# Interface substitutions in a minibinder against a bacterial carrier domain-containing protein

The starting design is an 82-residue minibinder that rests three helices against a bacterial carrier domain-containing protein. All structures and changes in binding described here come from computation, not experiment.

Target sequence: MTSLPITRTDLSHLVIESLRDILDQSGRPAPDRIDESTLLFGKGALLDSLALVTMVVDLEQRLEETFGITLTLADDRAMSQRNSPFRSIGALVDYLMQLIDEETGRD

Starting design: MVEALLARLVRQVREAALRGVPERLKGRYRLTVLFIRAIAGLDDPYWREQKRQLYAIRPALEEAYVEVDREDRAQGRSMENA

Computed backbone of the complex, before any changes:
Amino acid sequence: MTSLPITRTDLSHLVIESLRDILDQSGRPAPDRIDESTLLFGKGALLDSLALVTMVVDLEQRLEETFGITLTLADDRAMSQRNSPFRSIGALVDYLMQLIDEETGRD
Amino acid sequence: MVEALLARLVRQVREAALRGVPERLKGRYRLTVLFIRAIAGLDDPYWREQKRQLYAIRPALEEAYVEVDREDRAQGRSMENA
Repeated sequence: MTSLPITRTDLSHLVIESLRDILDQSGRPAPDRIDESTLLFGKGALLDSLALVTMVVDLEQRLEETFGITLTLADDRAMSQRNSPFRSIGALVDYLMQLIDEETGRD
Repeated sequence: MVEALLARLVRQVREAALRGVPERLKGRYRLTVLFIRAIAGLDDPYWREQKRQLYAIRPALEEAYVEVDREDRAQGRSMENA
């Protein structure tokens, strides 16, 4: 029962839920529409650096609690990439899929 | 509000440590240092504000981390006595 694959939709929902929670905590209204094109961090994005740090910690906790997997998002590798995984929801979900694939040895 | 997010982040560090979550989750203040290094060369007003925020939260995270570590040692000894 708990061995079902983690889908991209599962990760998108988890990320969006965390984002909405962080925005609420910061006293900022969430946009009406949040999808994979939504910008997370950087100029023109929803989060400042404190909010992003808080969300990253929140996501690591949620992934462990929800799926029983331990991923490290707070890593030099993620921060030094030219294509930041924190730029948008889609980029972050792509990065999570990659990390989960590496952790489970899929294919 | 900055204060609300910082309080949540400190609580998350405490909760992770109390549950025995992997050591990398305990190192949340390291994320602050990593962000500072990643944007160190960016000096326009937007990036200066991001650095200011990261510097402001770093001491509180370090203090929370030390406090949690102290509680873990006390908790471990109490569990042994029970």

On binder helix 1, L5, L9 and Q12 cover a strip that includes target L50, A51, V53 and V57, while R8 forms salt bridges with target D21 and D58. Helix 2 places L31, L34 and F35 around target M79 and extends R28 toward target E60. Helix 3 meets the target loop through Y46 and W47, near target F41 to K43, and through Q50 and Q53, near target D48 and S49.

Each variant is built from, and compared with, the reference: the highest-ranked design up to that point, initially the starting design.

## Helix 2 and its surroundings

A38F is predicted to impair binding and is not retained. Binder A38, on helix 2, has no persistent contact with the target, and the phenylalanine variant cannot be placed on the target reliably. There may be too little room for an aromatic ring, but no contacts are available to confirm this.

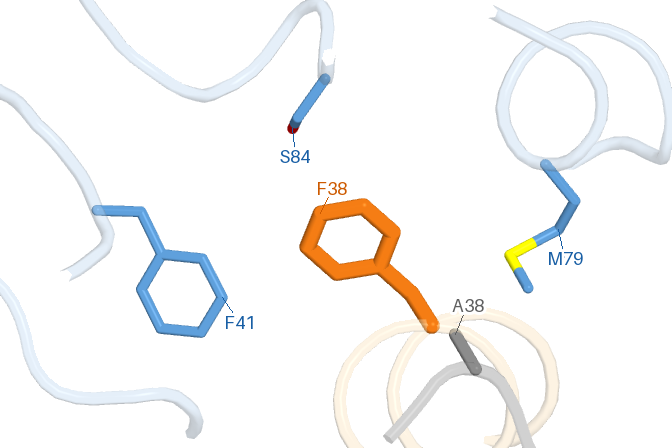
A38F near target F41, M79 and S84, with the old side chain in gray, the new one in orange and target residues in blue. Dashes in these pictures mark polar contacts in a single prediction; only those that persist from model to model count as bonds in the text.

L31I/F35I/Q50H also ranks lower than the starting design. In the reference, binder L31 and F35 share a hydrophobic patch around target V53 and M79, and Q50 on helix 3 hydrogen-bonds to target S49. The variant has no dependable bound structure. Branching near the helix backbone or disturbed hydrogen bonding could be responsible, but the substitutions cannot be separated.

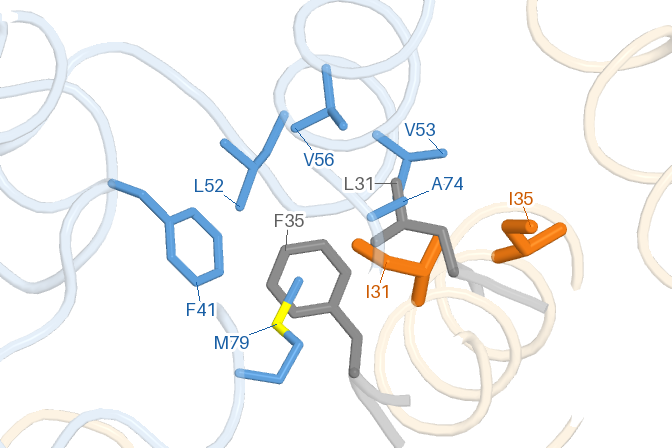
L31I and F35I with target F41, L52, V53, V56, A74 and M79.

R28A gives a large predicted gain and becomes the reference. The helix 2 arginine lies against target V57 and forms a salt bridge with E60, whereas alanine only grazes target V53, V57 and A74. New contacts appear on helix 1, where L5 reaches target I22 and V13 reaches target V57. Removing the long side chain plausibly lets the binder settle closer to the hydrophobic surface, outweighing the lost salt bridge.

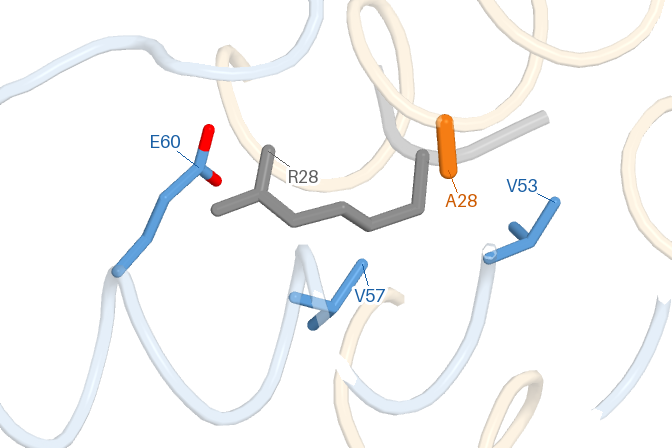
R28A beside target V53, V57 and E60.

With R24D, predicted affinity is much lower, and the R28A design remains the reference. In that design, R24 on binder helix 2 rests against target E60 and pairs with E64. Aspartate loses the salt bridge and puts a negative charge close to E60, so attraction to this acidic patch probably turns into repulsion.

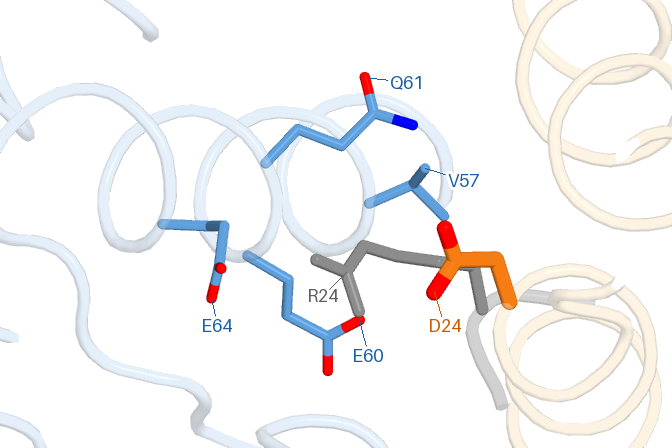
R24D with target V57, E60, Q61 and E64.

A28E is predicted to diminish binding sharply, so alanine stays. Glutamate makes fuller contact with target V57, but its carboxylate approaches target E60, and binder L5 loses target I22. Repulsion likely contributes. Because arginine and glutamate both rank far below alanine despite their opposite charges, however, size appears to be the shared problem.

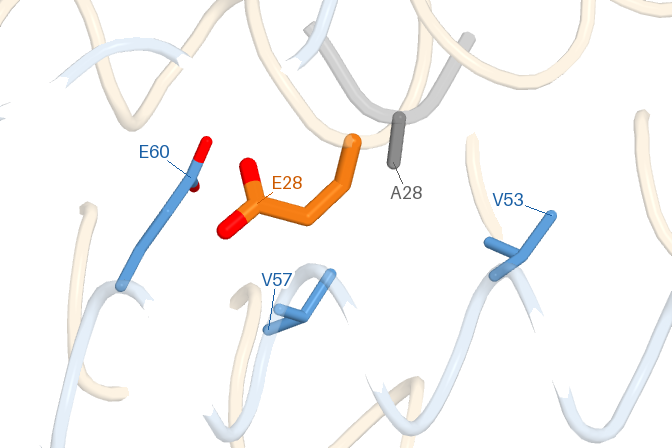
A28E and target residues V53, V57 and E60.

Q12T/L34A/F35L is predicted to improve binding, and all three substitutions carry forward. On helix 1, T12 keeps target V57 but gives up a hydrogen bond to Q61. On helix 2, A34 keeps target M79 and releases D76, while L35 keeps target L52 and M79 and releases V53 and F86. Binder L31 now reaches target F86, and W47 adds target G42. Smaller side chains may let their neighbors seat better, although the gain cannot be assigned to any one of them.

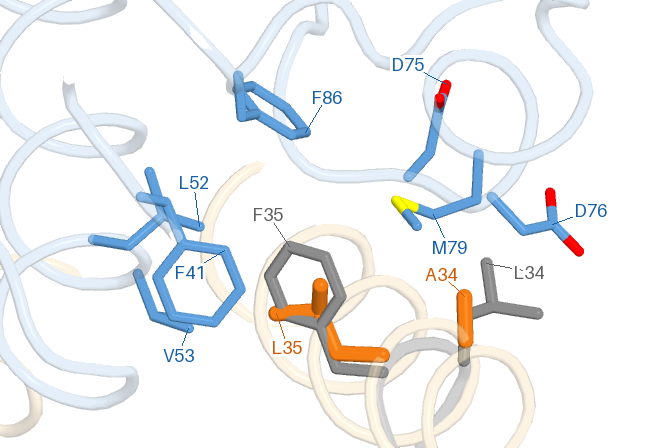
F35L and L34A among target residues including L52, V53, D76, M79 and F86.

## The binder N-terminus and target L50

L5K/L6R/R30S produces a large predicted loss and is set aside. Binder L5 normally nestles among target I22, Q25, S26, L50 and A51; lysine retains only S26 and pairs with target D48. R6 makes scant contact with target L50, and position 30 on helix 2 remains peripheral. Binder R8 also loses target T54 and its salt bridge to D58, although R24 gains a hydrogen bond to the target E60 backbone. Placing charges on a hydrophobic surface is a likely cause, but the individual effects are unresolved.

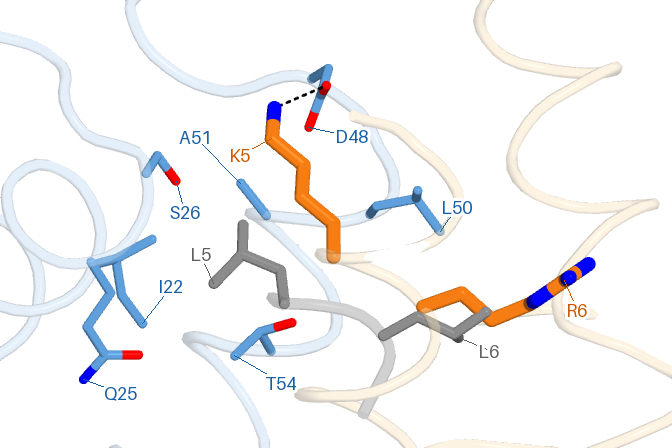
L5K and L6R with target I22, Q25, S26, D48, L50, A51 and T54.

L6Q leaves predicted affinity essentially unchanged, and leucine is kept. Glutamine lies against target L50 as leucine does, while binder I57 loses contact with target V53. This helix 1 position seems to accept a neutral polar residue, perhaps because its methylene groups still cover the target leucine.

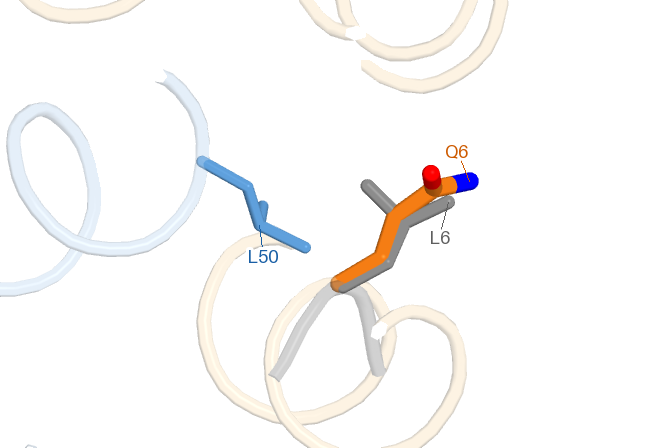
L6Q next to target L50.

V2N is predicted to boost binding and joins the reference. Valine in the N-terminal loop contacts target L50, whereas asparagine only brushes target Q25, S26 and L50. Binder M1 takes over the contact with L50, L5 exchanges target S26 for T54, and I57 loses target V53. The benefit may come from this rearrangement, since the asparagine itself adds little direct contact.

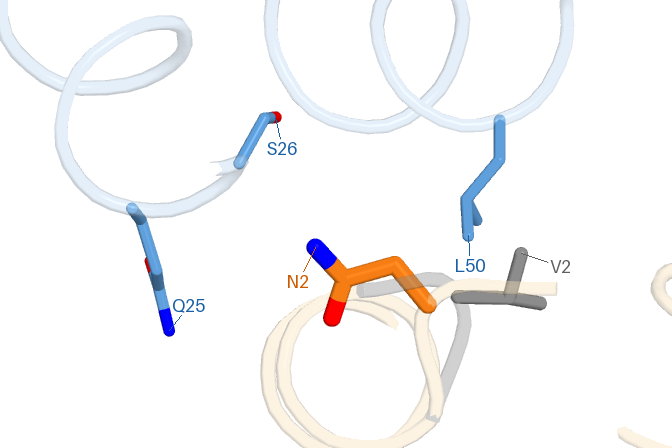
V2N near target Q25, S26 and L50.

L5W ranks far lower and is not carried forward. Tryptophan keeps most of the leucine's partners, trading target T54 for S26. One helical turn away, however, binder R8 loses its salt bridges to target D21 and D58 and its contact with T54. The bulky ring presumably shifts helix 1, which suggests that position 5 needs a suitable size as well as hydrophobicity.

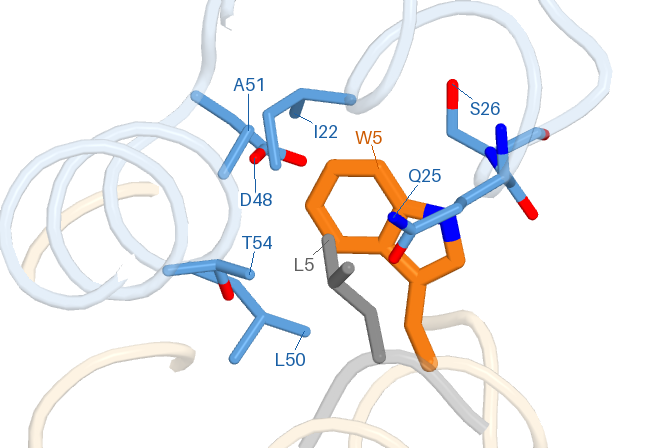
L5W with target residues including I22, Q25, S26, L50, A51 and T54.

## The central hydrophobic patch and the D48 loop

L35F has no appreciable effect on predicted binding, so the reference keeps leucine. Restoring phenylalanine on helix 2 recovers target V53 and F86 alongside L52 and M79, while binder W47 loses target G42. The wider footprint brings no net advantage, suggesting that F35L alone does not account for the earlier gain from Q12T/L34A/F35L.

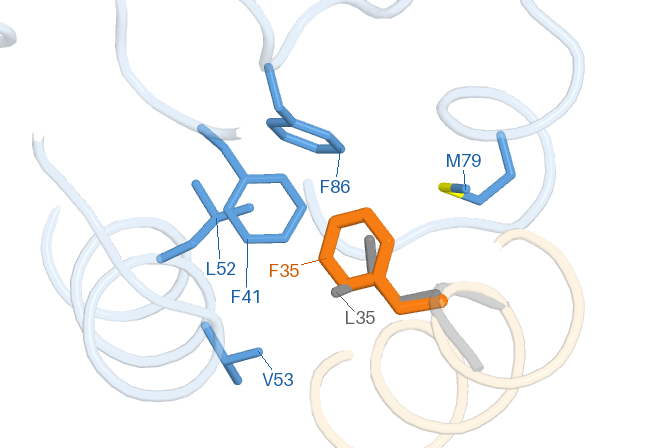
L35F with target F41, L52, V53, M79 and F86.

Q53R ranks about level with the reference and is not adopted. On binder helix 3, glutamine hydrogen-bonds to target D48 and to the backbone of S49 and L50. Arginine replaces these bonds with a salt bridge to D48. Binder Q50 also loses its bond to the target S49 side chain, and I57 gains target V53. The new interactions appear to offset the lost ones.

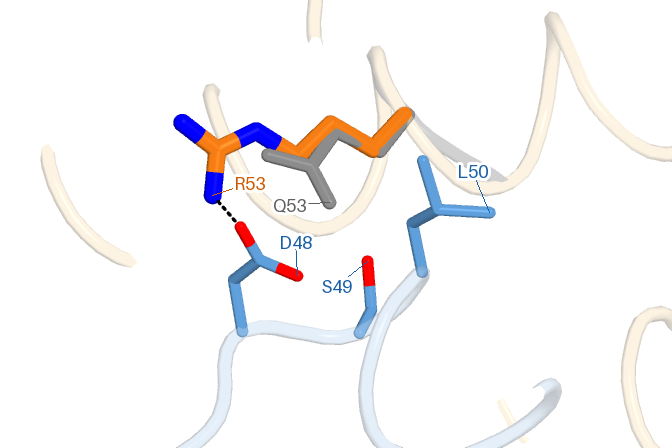
Q53R beside target D48, S49 and L50.

L31A/Q50F/L54F is predicted to impair binding severely, and the reference stands. Binder L31 ordinarily spans target V53, V56, A74, M79 and F86, while on helix 3, Q50 hydrogen-bonds to target S49 and L54 rests against it. No reliable complex emerges for the variant. It may both hollow out the hydrophobic center and crowd the serine with rings, but neither explanation can be checked against contacts.

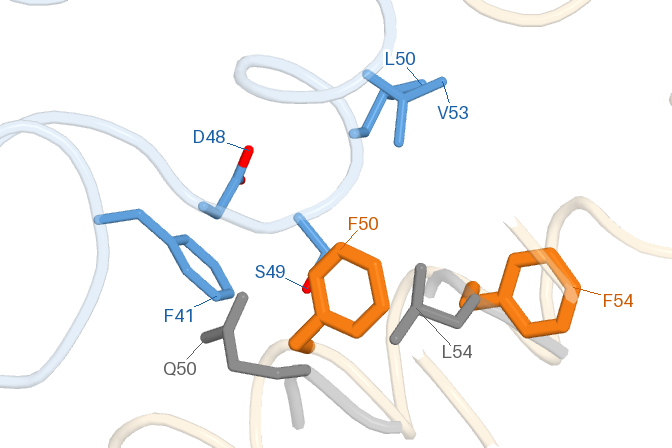
Q50F and L54F, with the variant laid onto the earlier design's pose, near target F41, D48, S49, L50 and V53.

Predicted affinity holds steady with L35M, and leucine again stays. Methionine preserves the contacts with target L52 and M79 and extends to F41 and S49. With leucine, phenylalanine and methionine ranking alike, binder position 35 appears to accommodate hydrophobic side chains of several shapes.

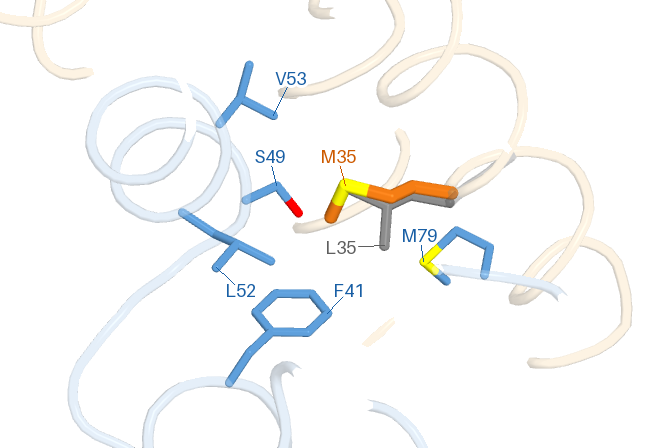
L35M and target F41, S49, L52, V53 and M79.

L31H brings neither a predicted gain nor a loss and is not retained. Histidine occupies the same central site, keeping target V53, V56, A74 and M79 and exchanging F86 for L52. Although it is more polar than leucine, its flat ring can be uncharged and may cover this surface comparably well.

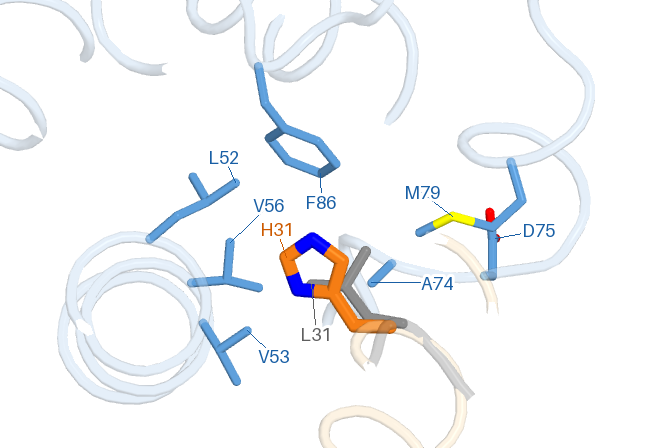
L31H among target residues including L52, V53, V56, A74, M79 and F86.

## The rim of the interface

T12L ranks alongside the reference, which keeps threonine. Both side chains reach target V57 from helix 1, and leucine also touches target D58. Added nonpolar surface probably counts for little when the new partner is an acidic residue.

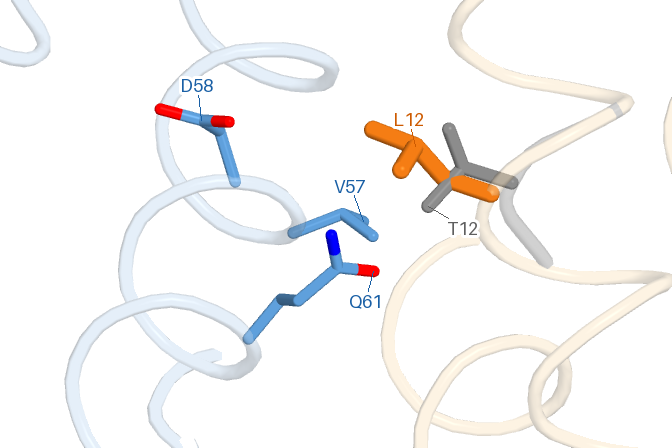
T12L with target V57, D58 and Q61.

A34H makes little difference to predicted binding, so alanine remains. Either residue contacts target M79 from helix 2, and the larger histidine finds no further partner. Its extra atoms may simply face solvent.

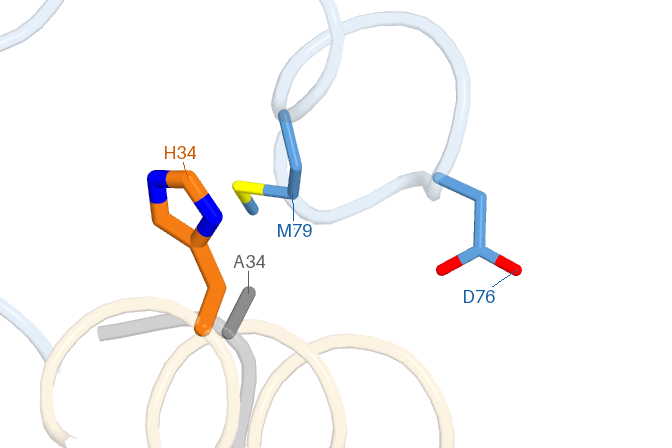
A34H near target D76 and M79.

For R24K, predicted affinity is about the same, and arginine is kept. In the current reference, binder R24 lies against target Q61 and forms a salt bridge with E64; lysine pairs with target E60 instead. Together with the large predicted loss for R24D, this suggests that a positive charge matters more here than which glutamate it meets.

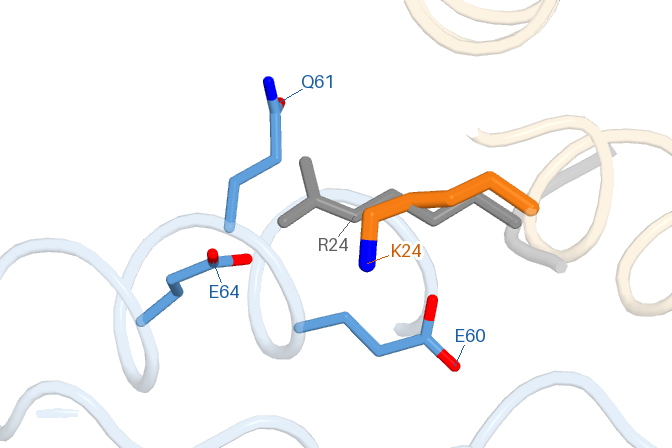
R24K beside target E60, Q61 and E64.

## The interface as a whole

The best design overall is V2N/Q12T/R28A/L34A/F35L. It ranks far higher than the starting design, and its interface is predicted with confidence.

Final design: MNEALLARLVRTVREAALRGVPERLKGAYRLTVALIRAIAGLDDPYWREQKRQLYAIRPALEEAYVEVDREDRAQGRSMENA

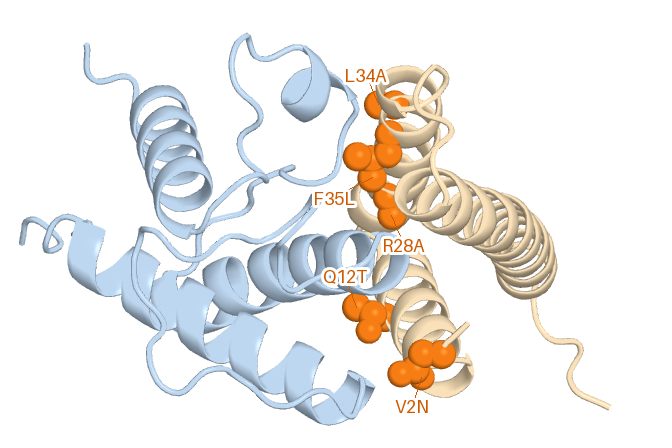
The final complex, with the target in pale blue, the binder in pale orange and side chains that differ from the start as orange spheres.

The predictions favor a binder that covers the target's hydrophobic surface, from L50, L52, V53 and V57 across to M79, without crowding it. Binder L5, L9, L31 and L35 provide much of this cover. Position 5 favors leucine, whereas position 31 also accepts histidine and position 35 accepts phenylalanine or methionine. The clearest predicted gain comes from a small side chain, alanine, at position 28, and asparagine is preferred to valine at position 2. Positions 6, 12 and 34 tolerate the single substitutions tried.

Around this center, the favored designs match the target's acidic residues with positive charge: binder R8 faces target D21 and D58, and arginine or lysine at position 24 faces target E64 or E60. Helix 3 holds the target loop through aromatic Y46 and W47, which are not varied here, and through polar contacts from Q50 and from glutamine or arginine at position 53.

The predictions disfavor acidic residues at binder positions 24 and 28, long charged side chains at 28, tryptophan at 5 and phenylalanine at 38. On the evidence of combined substitutions only, they also argue against placing positive charges at positions 5 and 6 and against altering L31 and Q50 together with their neighbors.